# Reading a nanobody interface on a DUF6129 protein

Let's begin on the surface our nanobody covers: a patch of largely hydrophobic strands, bordered by an acidic helical turn and a loop with two prolines. It belongs to a DUF6129 domain-containing protein from a Rhodocyclaceae bacterium.

Here is the target: MIAIDLARALARRFAGAADGPSCLAAFRAEYPLLRFYGCSEDDIPPRLSPWVAVEGVAVYLVDASAHCLSLTGDPESACGLVFAIEAGD

And here is the starting nanobody: EVQLVESGGGVVQPGGSLRLSCAASGFTFRYSAMYWYRQAAGIERELIASIFLNILIDYADSVKGRFTISRDNSENTMYLQMNSLRAEDTGLYYCVKHDNPFSPNLDNEADLHWGQGTLVTVSS

Predicted structure:
């Protein structure tokens, strides 16, 4: 289970980070049971709505229950987060 | 129409390397969840690697650390780099696409699209 307020807090940190990969590494150290990923919002299918969005960062839930990683709408079953940055011009 | 064409299989000695390719067409490649499966004779198919969004990557324990999945969205091609090959890696390797990347049911064969397979033989 992932709390929505945690997702918002981490999204704000990610939005303010100078270096996305280092920020994700910090998240992994703080929450070792969760998985963390970053990408461009351009890589996300257009019909897919984020779970939350803060400061130009869209957050999506990750599920690993089927021996593969996928996106889910259910925070109870989620095992991680994707932080998608709004594509800049 | 979805088409998946594997290549790069062959015969190698233990400890060797191969790079498999999967050329894809008939769908929006960059948004699709893609998989590598393998099947040895007389054994059920094994999911060995998955990739979604170039960032959601997972491996079976049997190949972790030796195999690397990747994709090139500009070429509509998925790859599997296989290093430190072992006899038990011998089998037919399939490129697979799932119709629905949201909470996929990999047990439901109707949602999966399979290539024809490329044969990898690891023998001394």

We number each chain sequentially, without an antibody scheme. The binder's CDR1 lies against target D42 through P46, CDR2 covers target Y37, V62, L69 and V82, and CDR3 reaches target L48, S70 and L71.

Every replacement is made in the binder, and each mutant is compared with the working design, our best so far. All structures and outcomes are a model's predictions, with nothing measured at the bench.

## Y31I and F102L

We trade two aromatic rings for aliphatic side chains. Y31 rests on target D43 through P46, and F102 on target L48 and L71. The pair is predicted to be damaging, so we keep the starting design. The model cannot place this mutant reliably. Smaller side chains may cover these patches less well, but we cannot single out either.

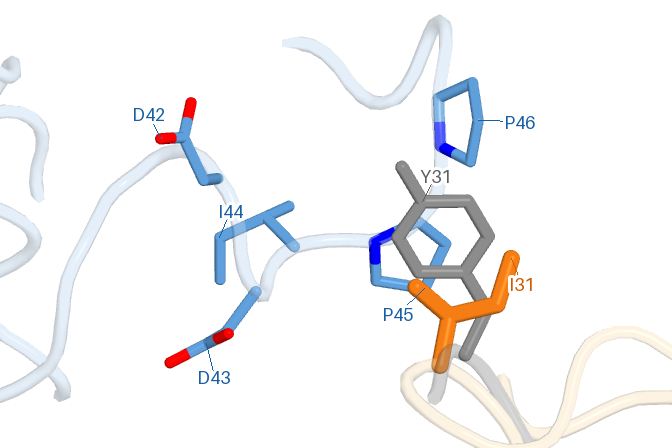
Y31I beside target D42 through P46, with the old side chain gray, the new one orange and target residues blue. Dashes in these pictures mark polar contacts in a single prediction; the text follows the consensus of the predictions, so the two can differ.

## I55M, L56F and I57S

In CDR2, I55 contacts target Y37, C39 and V82, L56 contacts target Y37, V62 and L69, and I57 grazes that same leucine. The result is a predicted loss, and we leave it behind. No dependable pose emerges; perhaps the longer methionine or bulkier phenylalanine fits the strands poorly.

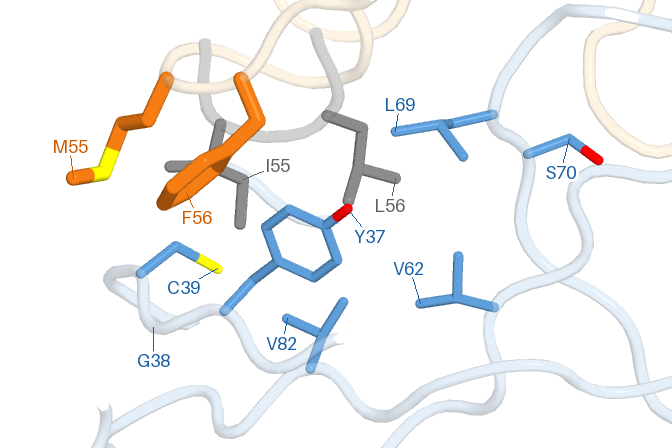
L56F and I55M laid onto the earlier pose, near target Y37, C39, V62, L69 and V82.

## Y31H, I55V and P101V

Y31 covers target D43 through P46, I55 meets target Y37, C39 and V82, and P101 brushes target S70 and L71. The modelled interaction gets stronger, and all three replacements enter the working design.

H31 keeps the ring's packing and adds a hydrogen bond to the backbone of target D42. V55 retains only target Y37, while binder L53 picks up target D43 and V82. V101 forms a backbone-to-backbone hydrogen bond with target L71. Any of these could contribute.

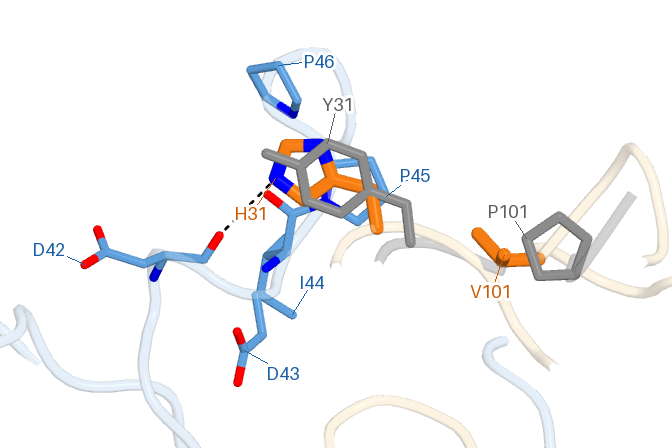
Y31H and P101V, with target D42 through P46.

## D58G and D107F

D58, initially salt-bridged to target R35, now only skims target H67, C68 and L69. D107, in CDR3, has no steady partner. The mutant is predicted to be tolerated, without a gain, so we don't adopt it. F107 reaches target A66 and binder F52 meets target P45, but binder Y35 and P104 release target C68 and S70. These shifts may cancel.

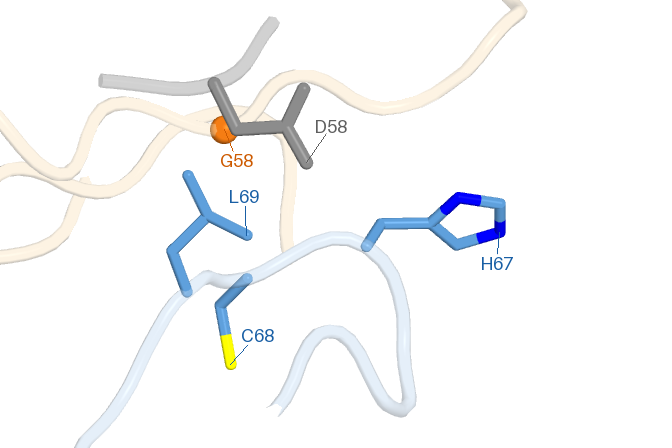
D58G beside target H67, C68 and L69.

## H31S and V55L

H31 bonds to target D42 and lies along the next four residues, while V55 touches target Y37. This mutant is far less likely to bind, by the model, and is dropped. With no trustworthy pose, we can only infer that serine gives up the ring's packing or that leucine crowds the strand.

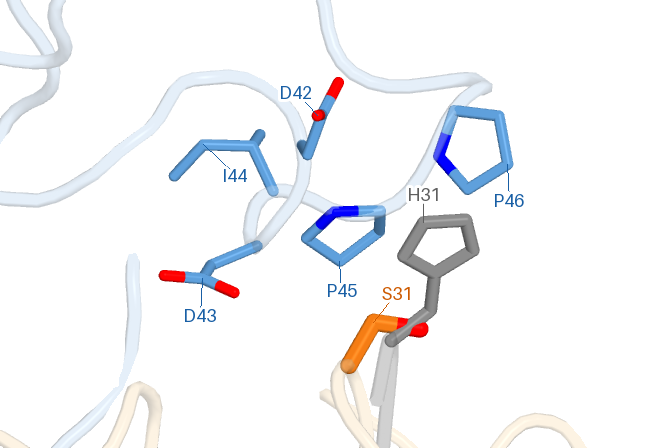
H31S beside target D42 through P46.

## H31Y and D58G

Now we restore tyrosine where H31 bonds to target D42, and remove the aspartate skimming target H67 through L69. Predicted binding is essentially unchanged, and the working design stays. Y31 packs against target D43 through P46 without the hydrogen bond, suggesting that the ring matters more than that bond.

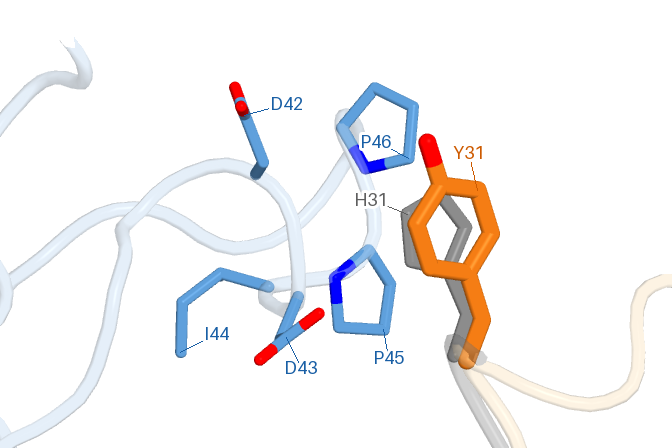
H31Y beside target D42 through P46.

## D58G and P104E

D58 lightly touches target H67 through L69, and P104, in CDR3, sits on target S70. Replacing both is expected to enhance affinity, and we carry both forward.

E104 packs against target T72 and hydrogen-bonds to it and to the backbone of target G73. Binder S103 gains packing with target D63 and a bond to target L71's backbone, and binder F52 meets target P45. Since earlier mutants with D58G are neutral, the likelier contributor is glutamate, whose carboxylate accepts hydrogen bonds well, though we never see it alone.

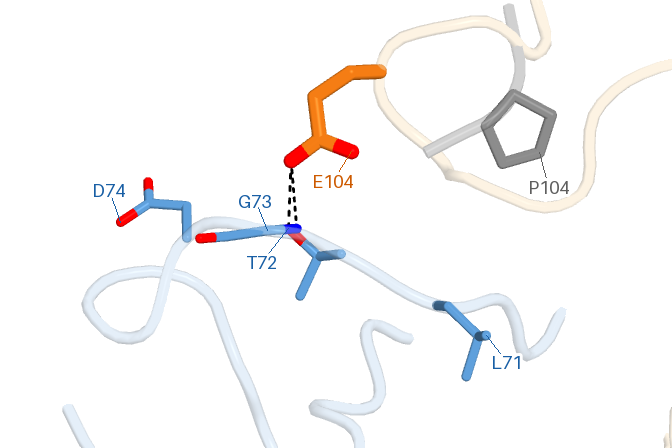
P104E near target L71 through D74, with the old binder laid onto the new pose.

## R30N and E104S

R30, in CDR1, leans on target D42 and forms a salt bridge with target D43. E104 holds target T72 and G73. The modelled interaction gets weaker, so neither replacement stays. N30 hydrogen-bonds to both aspartate residues but carries no charge. S104 has no steady contact, probably being too short, and binder S103 loses a bond to target L71. Either site could explain the decline.

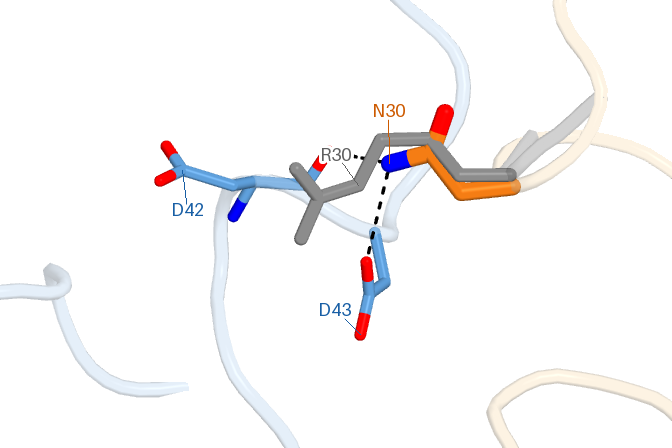
R30N beside target D42 and D43.

## S103A and L106P

In CDR3, S103 hydrogen-bonds to target D63 and L71, while L106 just brushes target S70. The pair is predicted to be tolerated, and we keep the working design. P106 has no lasting contact. A103 loses the hydroxyl's bonds but retains the D63 packing and the main-chain bond to L71, so the hydroxyl appears dispensable.

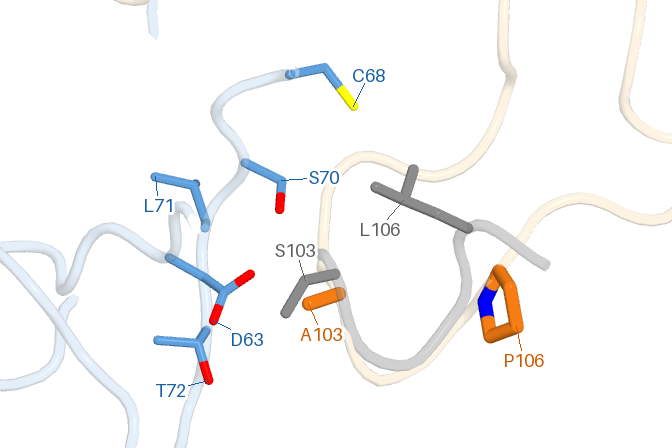
S103A and L106P with target D63, C68, S70, L71 and T72.

## R30Q and L56K

R30 pairs with target D43, and L56 nestles among target Y37, V62, L69 and V82. Here we get a large predicted loss and discard the mutant. The model finds no convincing arrangement. Burying lysine's charge among hydrophobic residues is a plausible cost, and losing the salt bridge may add to it.

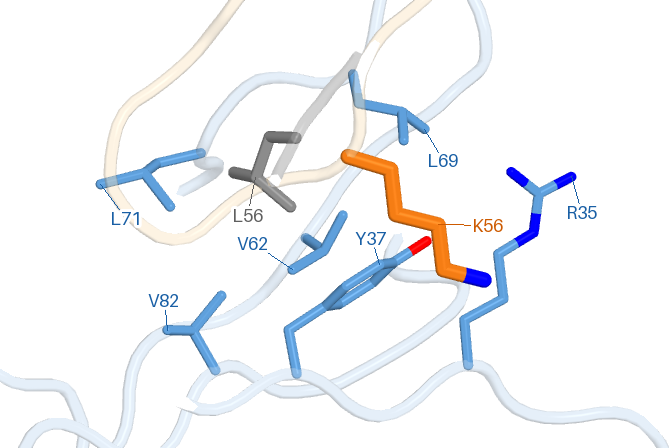
L56K laid onto the earlier pose, among target R35, Y37, V62, L69 and V82.

## V55I and V101P

We return two positions to their starting residues. V55 touches target Y37, and V101 bonds to the backbone of target L71. This is predicted to be severely damaging, so both valines stay. Yet both contacts survive, and binder L53 merely loses target C39. The contacts hardly explain the drop, but at least one valine seems important.

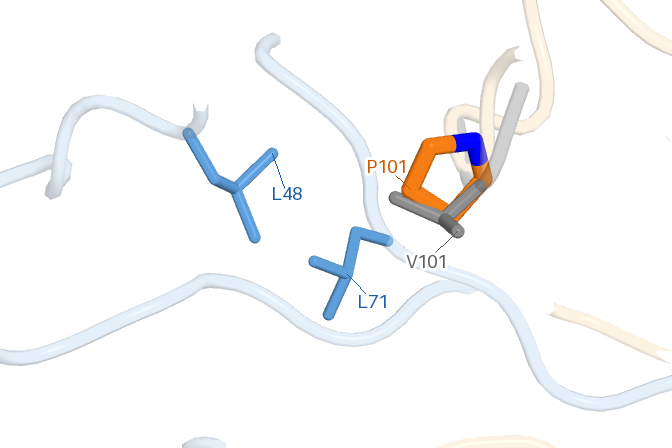
V101P beside target L48 and L71.

## R30H, Y59E and F102L

R30 engages target D42 and D43, Y59 grazes target H67, and F102 covers target L48, L71 and T72. The mutant is about as likely to bind, by the model, and is not adopted.

H30 swaps the salt bridge for a bond to target D42's backbone, and L102 keeps all three partners, although binder V101 and S103 each lose a bond to target L71. Apparently neither arginine nor phenylalanine is indispensable in this setting.

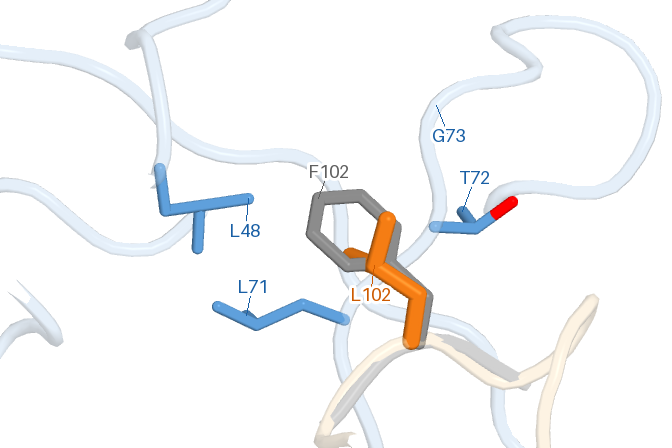
F102L with target L48, L71, T72 and G73.

## V55M and I57V

V55 rests against target Y37, and I57 scarcely reaches target L69. These replacements are expected to reduce affinity sharply, and we set them aside. The contacts look the same afterward, so they offer no explanation. One guess is that position 55 favors a compact side chain.

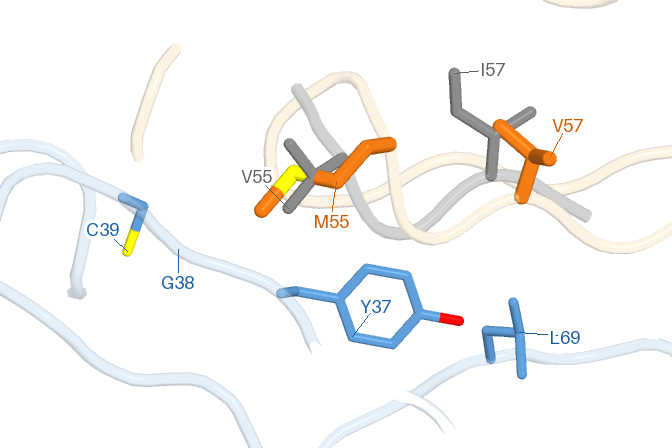
V55M and I57V with target Y37, G38, C39 and L69.

## R30Y and G58E

R30 supplies the salt bridge to target D43, while G58 lies at the edge of target H67. The modelled interaction gets much weaker, and the working design stands. There is no reliable pose to inspect. Tyrosine may suit the acidic turn poorly, or glutamate may be awkward where glycine and the shorter aspartate both fit.

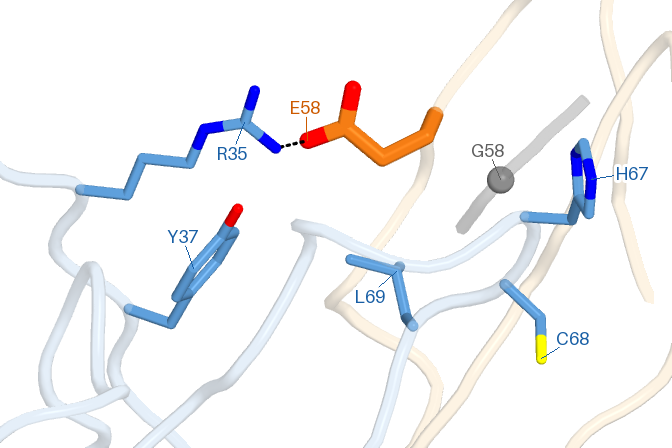
G58E near target R35, Y37 and H67 through L69.

## A33L and N54S

Neither A33 in CDR1 nor N54 in CDR2 makes steady contact with the target. The pair is predicted to be advantageous and joins the working design. L33 now reaches target C68, and binder H31 adds a bond to the backbone of target I44. Leucine plausibly fills a hydrophobic gap, though S54, still without a partner, could help by shaping its loop.

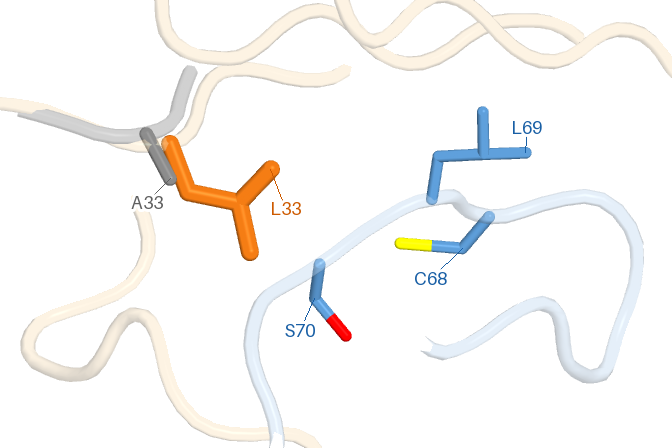
A33L beside target C68, L69 and S70.

## R30K and S50L

R30 contacts target D42 and D43, and S50, in CDR2, sits against target C68. The predicted loss is large, and we keep neither replacement. K30 moves the salt bridge to target D42. L50 touches target C68 and L69, but binder L33 and Y35 both lose that cysteine, suggesting that the added bulk displaces its neighbors.

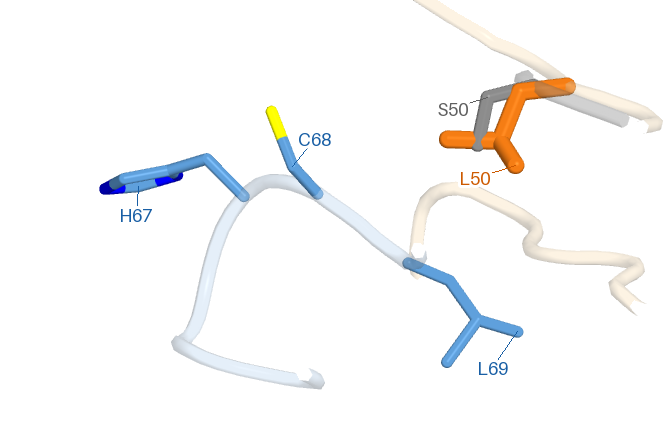
S50L beside target H67, C68 and L69.

## The resulting design and what this target wants

Our best design combines Y31H, A33L, N54S, I55V, D58G, P101V and P104E. By the model it is far more likely to bind than the starting nanobody, although confidence in its interface is only moderate.

Here is its sequence: EVQLVESGGGVVQPGGSLRLSCAASGFTFRHSLMYWYRQAAGIERELIASIFLSVLIGYADSVKGRFTISRDNSENTMYLQMNSLRAEDTGLYYCVKHDNVFSENLDNEADLHWGQGTLVTVSS

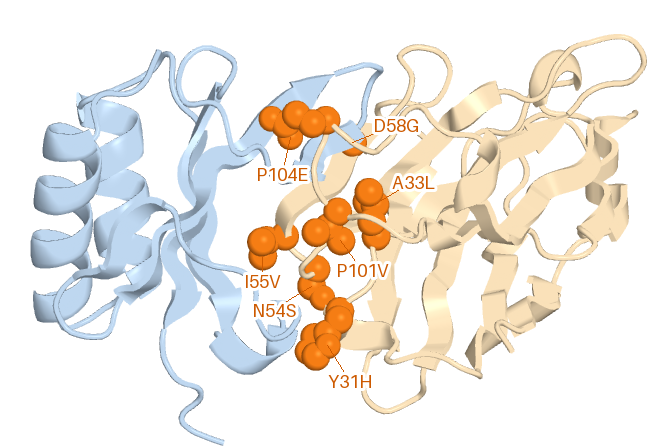
The whole final complex, with the target pale blue, the binder pale orange and side chains that differ from the start as orange spheres.

So what do the predictions favor? Our replacements always come in groups, so preferences at single positions remain inferences.

Along target D42 through P46, they favor a ring at binder position 31, histidine or tyrosine, with arginine at 30 facing the aspartates. Histidine at 30 is tolerated in one combination. Across the strands, they favor hydrophobic packing from binder F52, L53, a compact V55 and L56, while binder L33, Y35 and a small S50 share target C68.

In CDR3, they favor backbone bonds from binder V101 and S103 to target L71, a hydrophobic side chain at 102, and glutamate at 104 reaching target T72 and G73.

The predictions argue against removing the binder's ring at 31, enlarging 50 or 55, putting a charge at 56, or shortening 104 to serine. Even conservative replacements accompany large predicted losses here, so this surface appears to care about the shape of a side chain as well as its chemistry.